# A minibinder against archaeal adenine phosphoribosyltransferase

The starting design is a helical minibinder of 85 residues, set against an archaeal adenine phosphoribosyltransferase.

Target sequence: MDVPDYPKKGIMFKDITGLFASHQLFKDTIQALASEAVSKLGFKPDYVAGIEARGFIIGTALADELGIGFVPIRKAGKLPRDVVSESYELEYGKASIELQRDAMPQGSRVLIADDLLATGGTSSAAEKLIRKQGSKPIGFAFVIALSGFASRNILKLPIFKIVEY

Starting binder: QFKFFKGLSKEDYEKLYNALKKELKNADEFGVDEESFKKALKKFKKIIETKKSAEEILKGLKKLMNKMDDDLVFVVLYVLEEVFQ

The two are predicted to dock like this:
Amino acid sequence: MDVPDYPKKGIMFKDITGLFASHQLFKDTIQALASEAVSKLGFKPDYVAGIEARGFIIGTALADELGIGFVPIRKAGKLPRDVVSESYELEYGKASIELQRDAMPQGSRVLIADDLLATGGTSSAAEKLIRKQGSKPIGFAFVIALSGFASRNILKLPIFKIVEY
Amino acid sequence: QFKFFKGLSKEDYEKLYNALKKELKNADEFGVDEESFKKALKKFKKIIETKKSAEEILKGLKKLMNKMDDDLVFVVLYVLEEVFQ
């Protein structure tokens, strides 16, 4: 599969919204990411969990490409019904994310999706949240991964990505 | 490393701070809690005000960014690209 010509030298973060607006580029990106995930995992996940907000865009498209369901992981206080929660420390305070307890059958294999991997803090919290819900996180999918952060010290599951800086 | 910030002067970090401050009103468009954005900006401003050199500002900013949500890291890098590219 032909991956779009991204990114050239330097960071092109404003191009991420342009990616969403281009059907062909977006389709190619999602197909490449889904293909890499399944190839490397050796099986198709049961669900994609997308991290608010741009992980909803990437995650729903991935779920559709793979023919599986999507579940949202949201900032605390935004989901109805019973939730599981995970908090994590930031330099400027605490953050908390939530997942509905009834989102997936127990033991579901879950691919966690977002547009950017930098610190990995939110993604690590998402992994813990999936486990608290009773499901099995099996990997992460990102459009962009940044090598200048120590995310690999935190995330030990497979990481699938289109580009790494 | 943080090669995105290579070659920036202290004045350039001040420009970045001011540009980020202008983006506060758009925090929800980036998926970033406005209050969290404000708190991070306060810490960045303090780094700029208290550090003597661009090198020390970068060290402080690296430490701050390693403790940010990735959505906010996105905003910082997005704005950096807008201002200096």

The binder's fourth helix runs from the target's A118–G120 loop, past R54 and K75, to F13 and K14. Its second and third helices meet the target's E91 and Y92, and its N-terminus lies near the target's F149 and Y165. The structures and binding effects that follow, however plausible, are computed rather than measured.

## Step 1

The predicted outcome of F to A at position 30, A to G at 40 and F to Y at 74 is a loss of binding. A30 gives up a backbone hydrogen bond to the target's R54, and G40 hardly reaches its Y92. Y74 keeps the target's F13, R54 and L116 but loses I16. This step cannot apportion the blame.

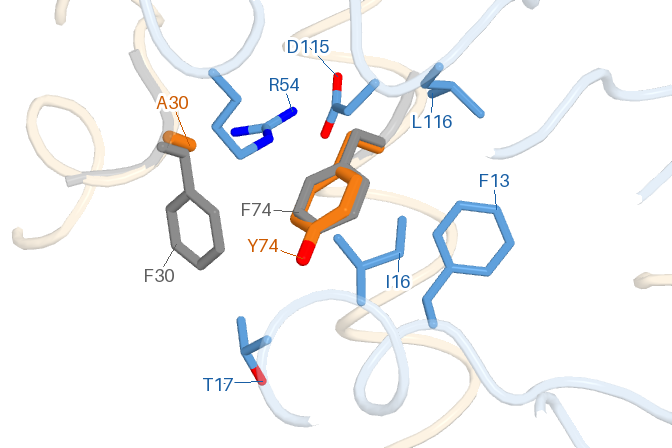
F to Y at 74 and F to A at 30 near the target's F13, I16, R54 and L116, with old side chains gray, new ones orange and target residues blue. Each close-up shows one of several predicted models, with close polar atoms joined by dashes; the text goes by what most predictions agree on, which may be fewer bonds.

## Step 2

With D to G at position 70, the modelled interaction is undermined. The aspartate hydrogen-bonds to the backbone of the target's A118, T119 and G120, and to the T119 side chain. Glycine only grazes L116. A carboxylate is a natural partner for a run of backbone amides, which probably explains the cost of removing it.

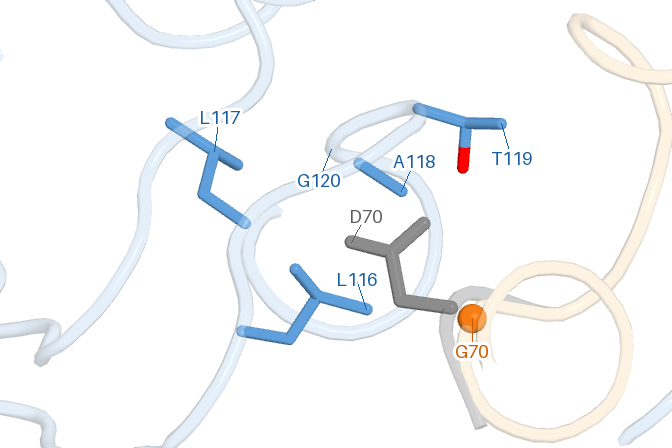
D to G at 70 beside the target's L116 to G120.

## Step 3

Together, F to P at position 5, S to L at 36 and N to Q at 66 favor predicted binding. Serine at 36 meets only the target's Y92, whereas leucine also reaches G93 and A95. Position 66 stays against the target's F149, and position 5 has no lasting contact either way. The wider packing of L36 is a plausible cause, though it is not isolated. This variant becomes the parent sequence.

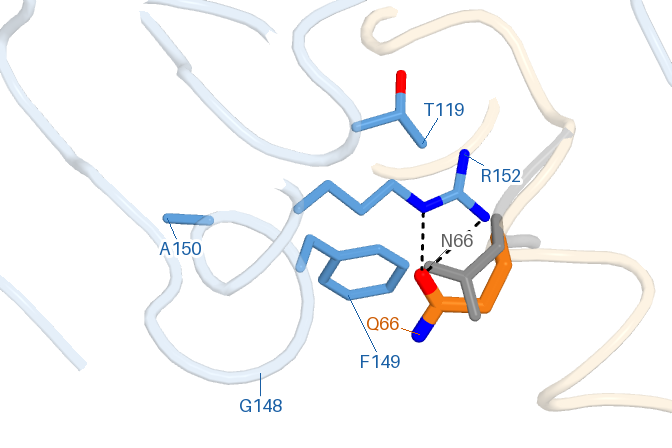
N to Q at 66 near the target's G148, F149 and A150.

## Step 4

The variant with M to W at position 68 and Y to F at 78 is predicted to bind less avidly than the parent sequence. W68 merely repeats methionine's contacts with the target's Y92 and T119. F78 loses the target's K14 and scarcely meets F13, so the tyrosine hydroxyl may help seat the ring, although the bulk of W68 could also be responsible.

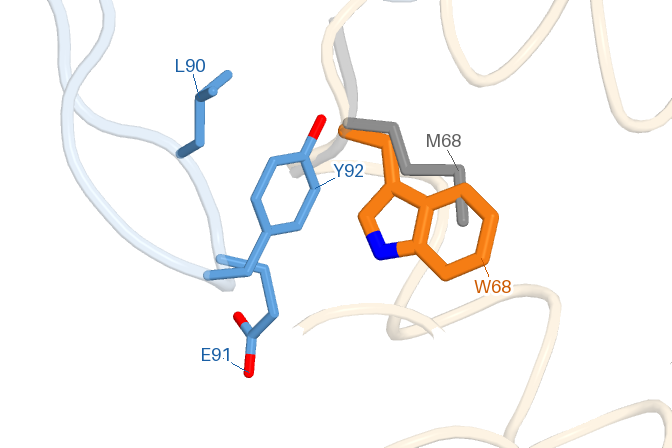
M to W at 68 beside the target's L90, E91 and Y92.

## Step 5

For M to Y at position 68, D to F at 69 and Q to W at 85, predicted binding deteriorates sharply. The complex cannot be placed reliably, so there are no new contacts to read. In the parent sequence, the backbones of M68 and D69 hydrogen-bond to the target's T119 and Y92 respectively, while Q85 only brushes K14. Neighboring aromatic rings may overcrowd this loop.

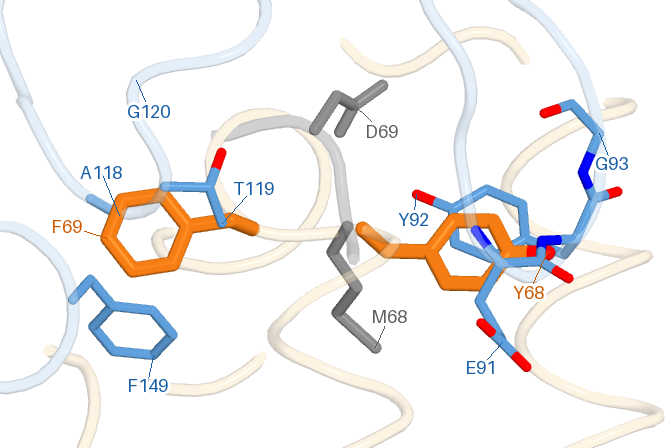
D to F at 69 and M to Y at 68, laid onto the earlier pose, near the target's E91, Y92, T119 and F149.

## Step 6

The computed outcome of L to T at position 36 and V to I at 73 is weaker binding. I73 rests on the target's A118 and F149 just as valine does. The shorter, polar T36 loses leucine's packing on the target's Y92, G93 and A95, and only skims L90 and Y92. That fits a preference for leucine's reach, though I73 may contribute.

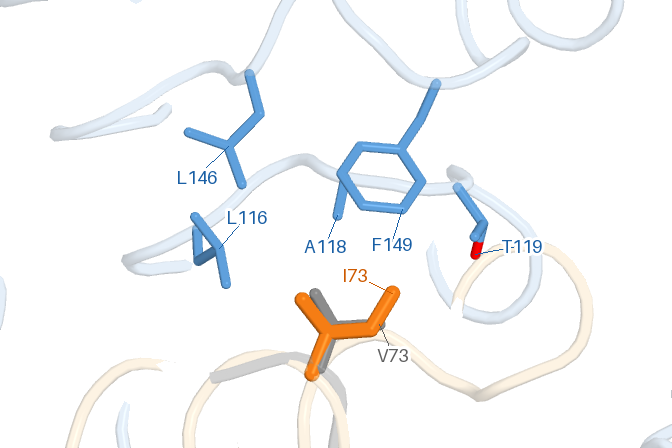
V to I at 73 among the target's L116, A118 and F149.

## Step 7

With K to H at position 3, the predicted interaction is essentially undisturbed. Neither side chain makes lasting contact with the target, and the neighboring F2 slips off the target's Y165 at no evident cost. The mutation is not kept.

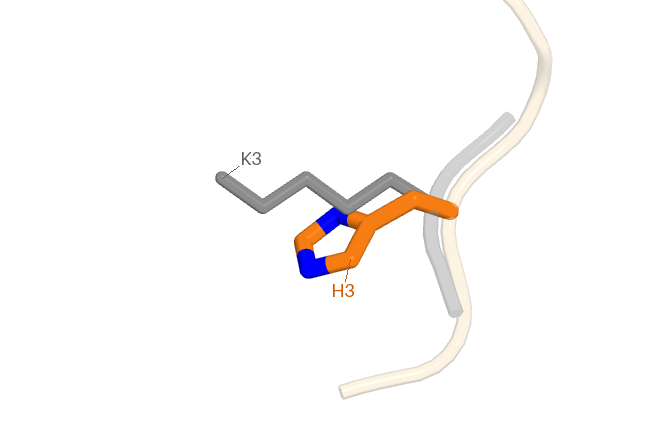
K to H at 3, with no target residue close enough to draw.

## Step 8

In the fourth helix, L to A at position 72 and L to I at 77 together disfavor modelled binding. Alanine largely loses leucine's contact with the target's Y92. I77 still meets the target's F13, but the binder's Y78 and E81 lose contacts with that residue. Either a gap beside Y92 or a β-branched residue disturbing the helix could account for this.

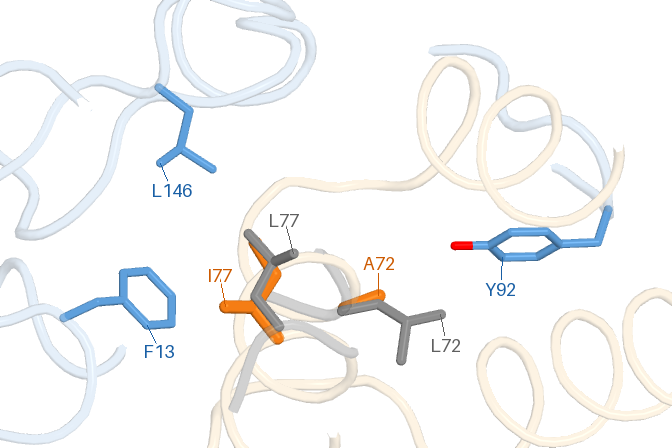
L to I at 77 and L to A at 72 with the target's F13, Y92 and L146.

## Step 9

The variant with D to M at position 70, V to I at 73 and E to F at 81 is expected to bind far less avidly than the parent sequence. M70 trades the hydrogen bonds to the target's A118–G120 loop for packing on L116. F81 lies against the target's K14, without glutamate's bond to the F13 backbone, while I73 keeps valine's partners. Stripping the polar anchors from both ends of the helix is the likely cause.

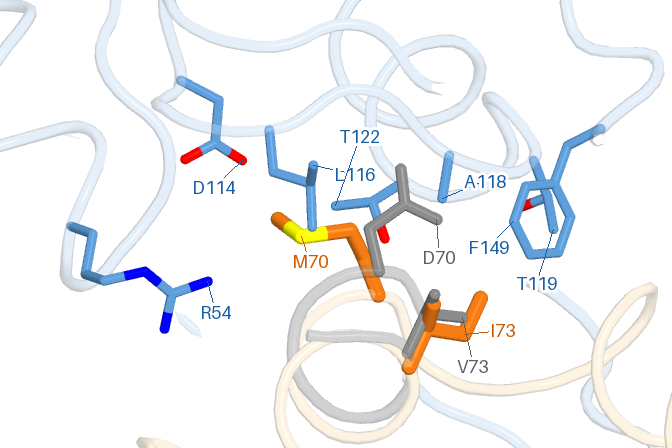
D to M at 70 and V to I at 73 near the target's L116, A118, T119 and F149.

## Step 10

For L to H at position 72, predicted binding improves. Histidine keeps leucine's packing on the target's Y92 and adds a hydrogen bond to it, and the binder's L64 now meets that tyrosine too. An imidazole seems well matched to a residue that is both aromatic and polar. H72 joins the parent sequence.

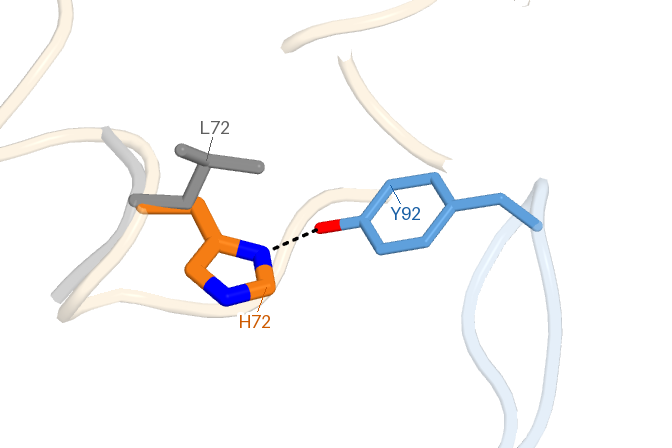
L to H at 72 beside the target's Y92.

## Step 11

The expected outcome of K to R at position 67 is no real change in binding. Both residues lie against the target's E91 and hydrogen-bond to it backbone to backbone. Arginine adds a salt bridge, but competition from water may cancel its benefit. K67 stays.

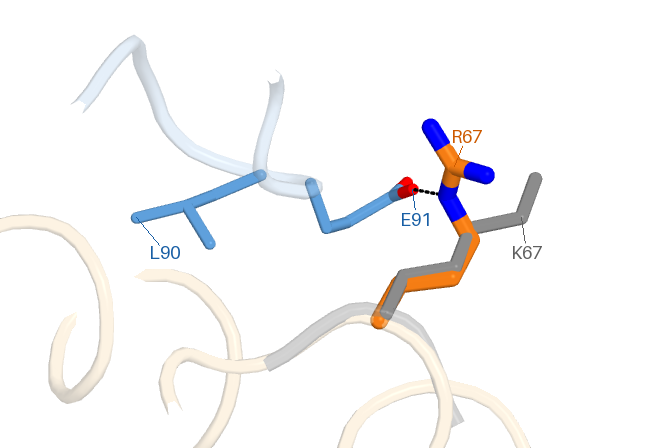
K to R at 67 beside the target's L90 and E91.

## Step 12

With F to W at position 30, the computed interaction holds about steady. The hydrogen bond to the target's R54 comes from the backbone and survives, and the larger ring finds no new partner. F30 stays.

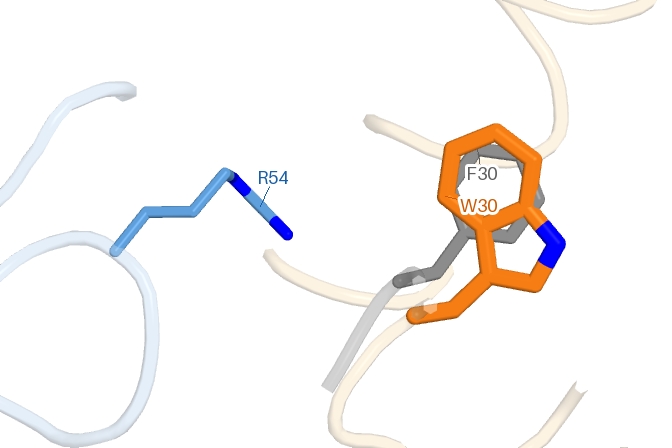
F to W at 30 beside the target's R54.

## Step 13

On its own, F to Y at position 74 has a neutral influence on predicted binding. The ring keeps the target's R54 and L116 and exchanges F13 for I16, while the hydroxyl finds no hydrogen bond. This points to A30 or G40 as the trouble in step 1, although the parent sequence has changed since. F74 stays.

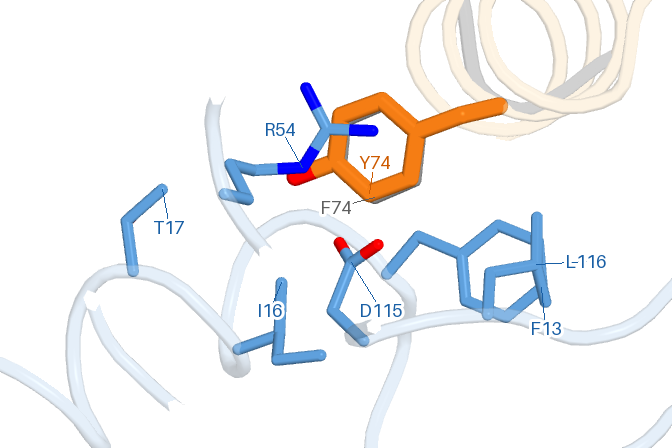
F to Y at 74 among the target's F13, I16, R54 and L116.

## Step 14

The variant with L to F at position 77 is predicted to bind about as well as the parent sequence. Phenylalanine extends the packing from the target's F13 to L146 and F149, but the binder's G31 loses its backbone hydrogen bond to the target's K75. These changes may offset each other. L77 stays.

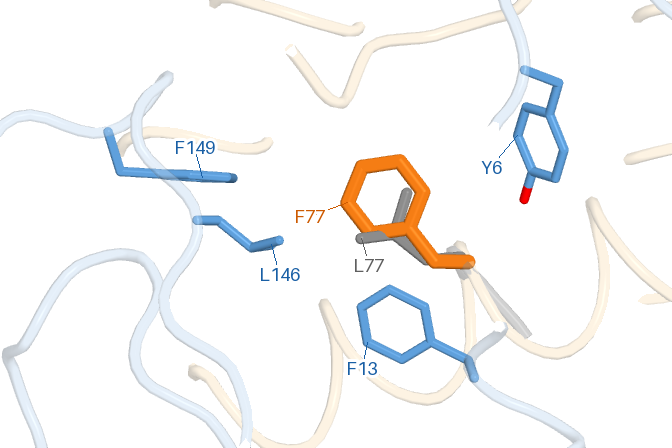
L to F at 77 among the target's F13, L146 and F149.

## Step 15

For F to Y at position 2 and K to H at 3, modelled binding improves. F2 has no lasting contact in the parent sequence, whereas Y2 settles against the target's F13 and Y165. H3 stays clear of the target and made little difference in step 7, so the tyrosine probably supplies the gain. Both mutations are kept.

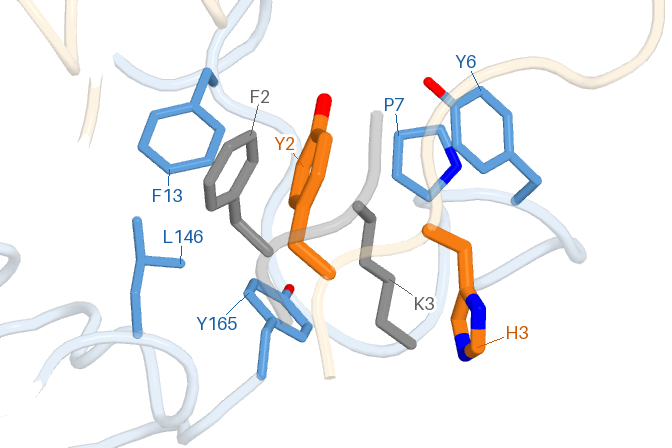
F to Y at 2 and K to H at 3, with the old binder laid onto the new pose, near the target's F13, L146 and Y165.

## What this target wants

The best design comes from step 15 and carries Y2, H3, P5, L36, Q66 and H72. It is predicted to bind far better than the starting design, with a confidently modelled interface.

Final binder: QYHFPKGLSKEDYEKLYNALKKELKNADEFGVDEELFKKALKKFKKIIETKKSAEEILKGLKKLMQKMDDDHVFVVLYVLEEVFQ

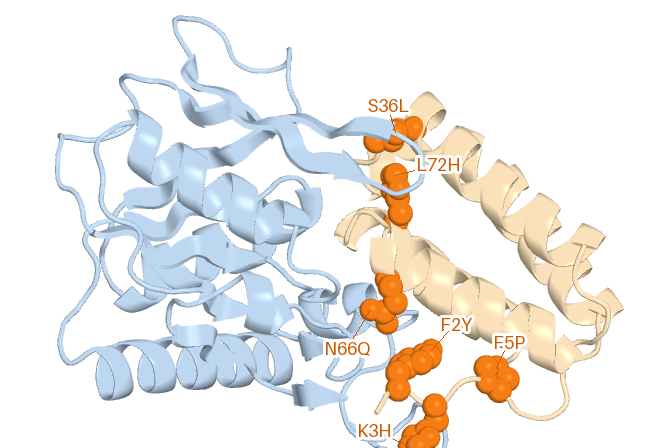
The final complex, with the target pale blue, the binder pale orange and the side chains that differ from the start as orange spheres.

The predictions favor an acidic start to the fourth helix. The binder's D70 engages the target's A118–G120 backbone, D69 hydrogen-bonds to Y88 and T122, and D71, never mutated, pairs with R54 and K75. At the far end, the binder's E81 holds the target's F13 and K14 backbone.

Between these anchors, the binder's V73, F74, L77 and Y78 cover the target's F13, L116 and F149. The target's Y92 appears best served by leucine's reach at position 36 and by histidine at 72, which both packs and hydrogen-bonds. Tyrosine at position 2 adds aromatic packing on the target's F13 and Y165.

Larger side chains at 30, 67, 74 and 77 bring no predicted gain. The predictions argue most directly against removing the carboxylate at 70. Less certainly, since these mutations came in combinations, they warn against losing E81, putting aromatic rings at 68 and 69, and shrinking the side chains around the target's Y92.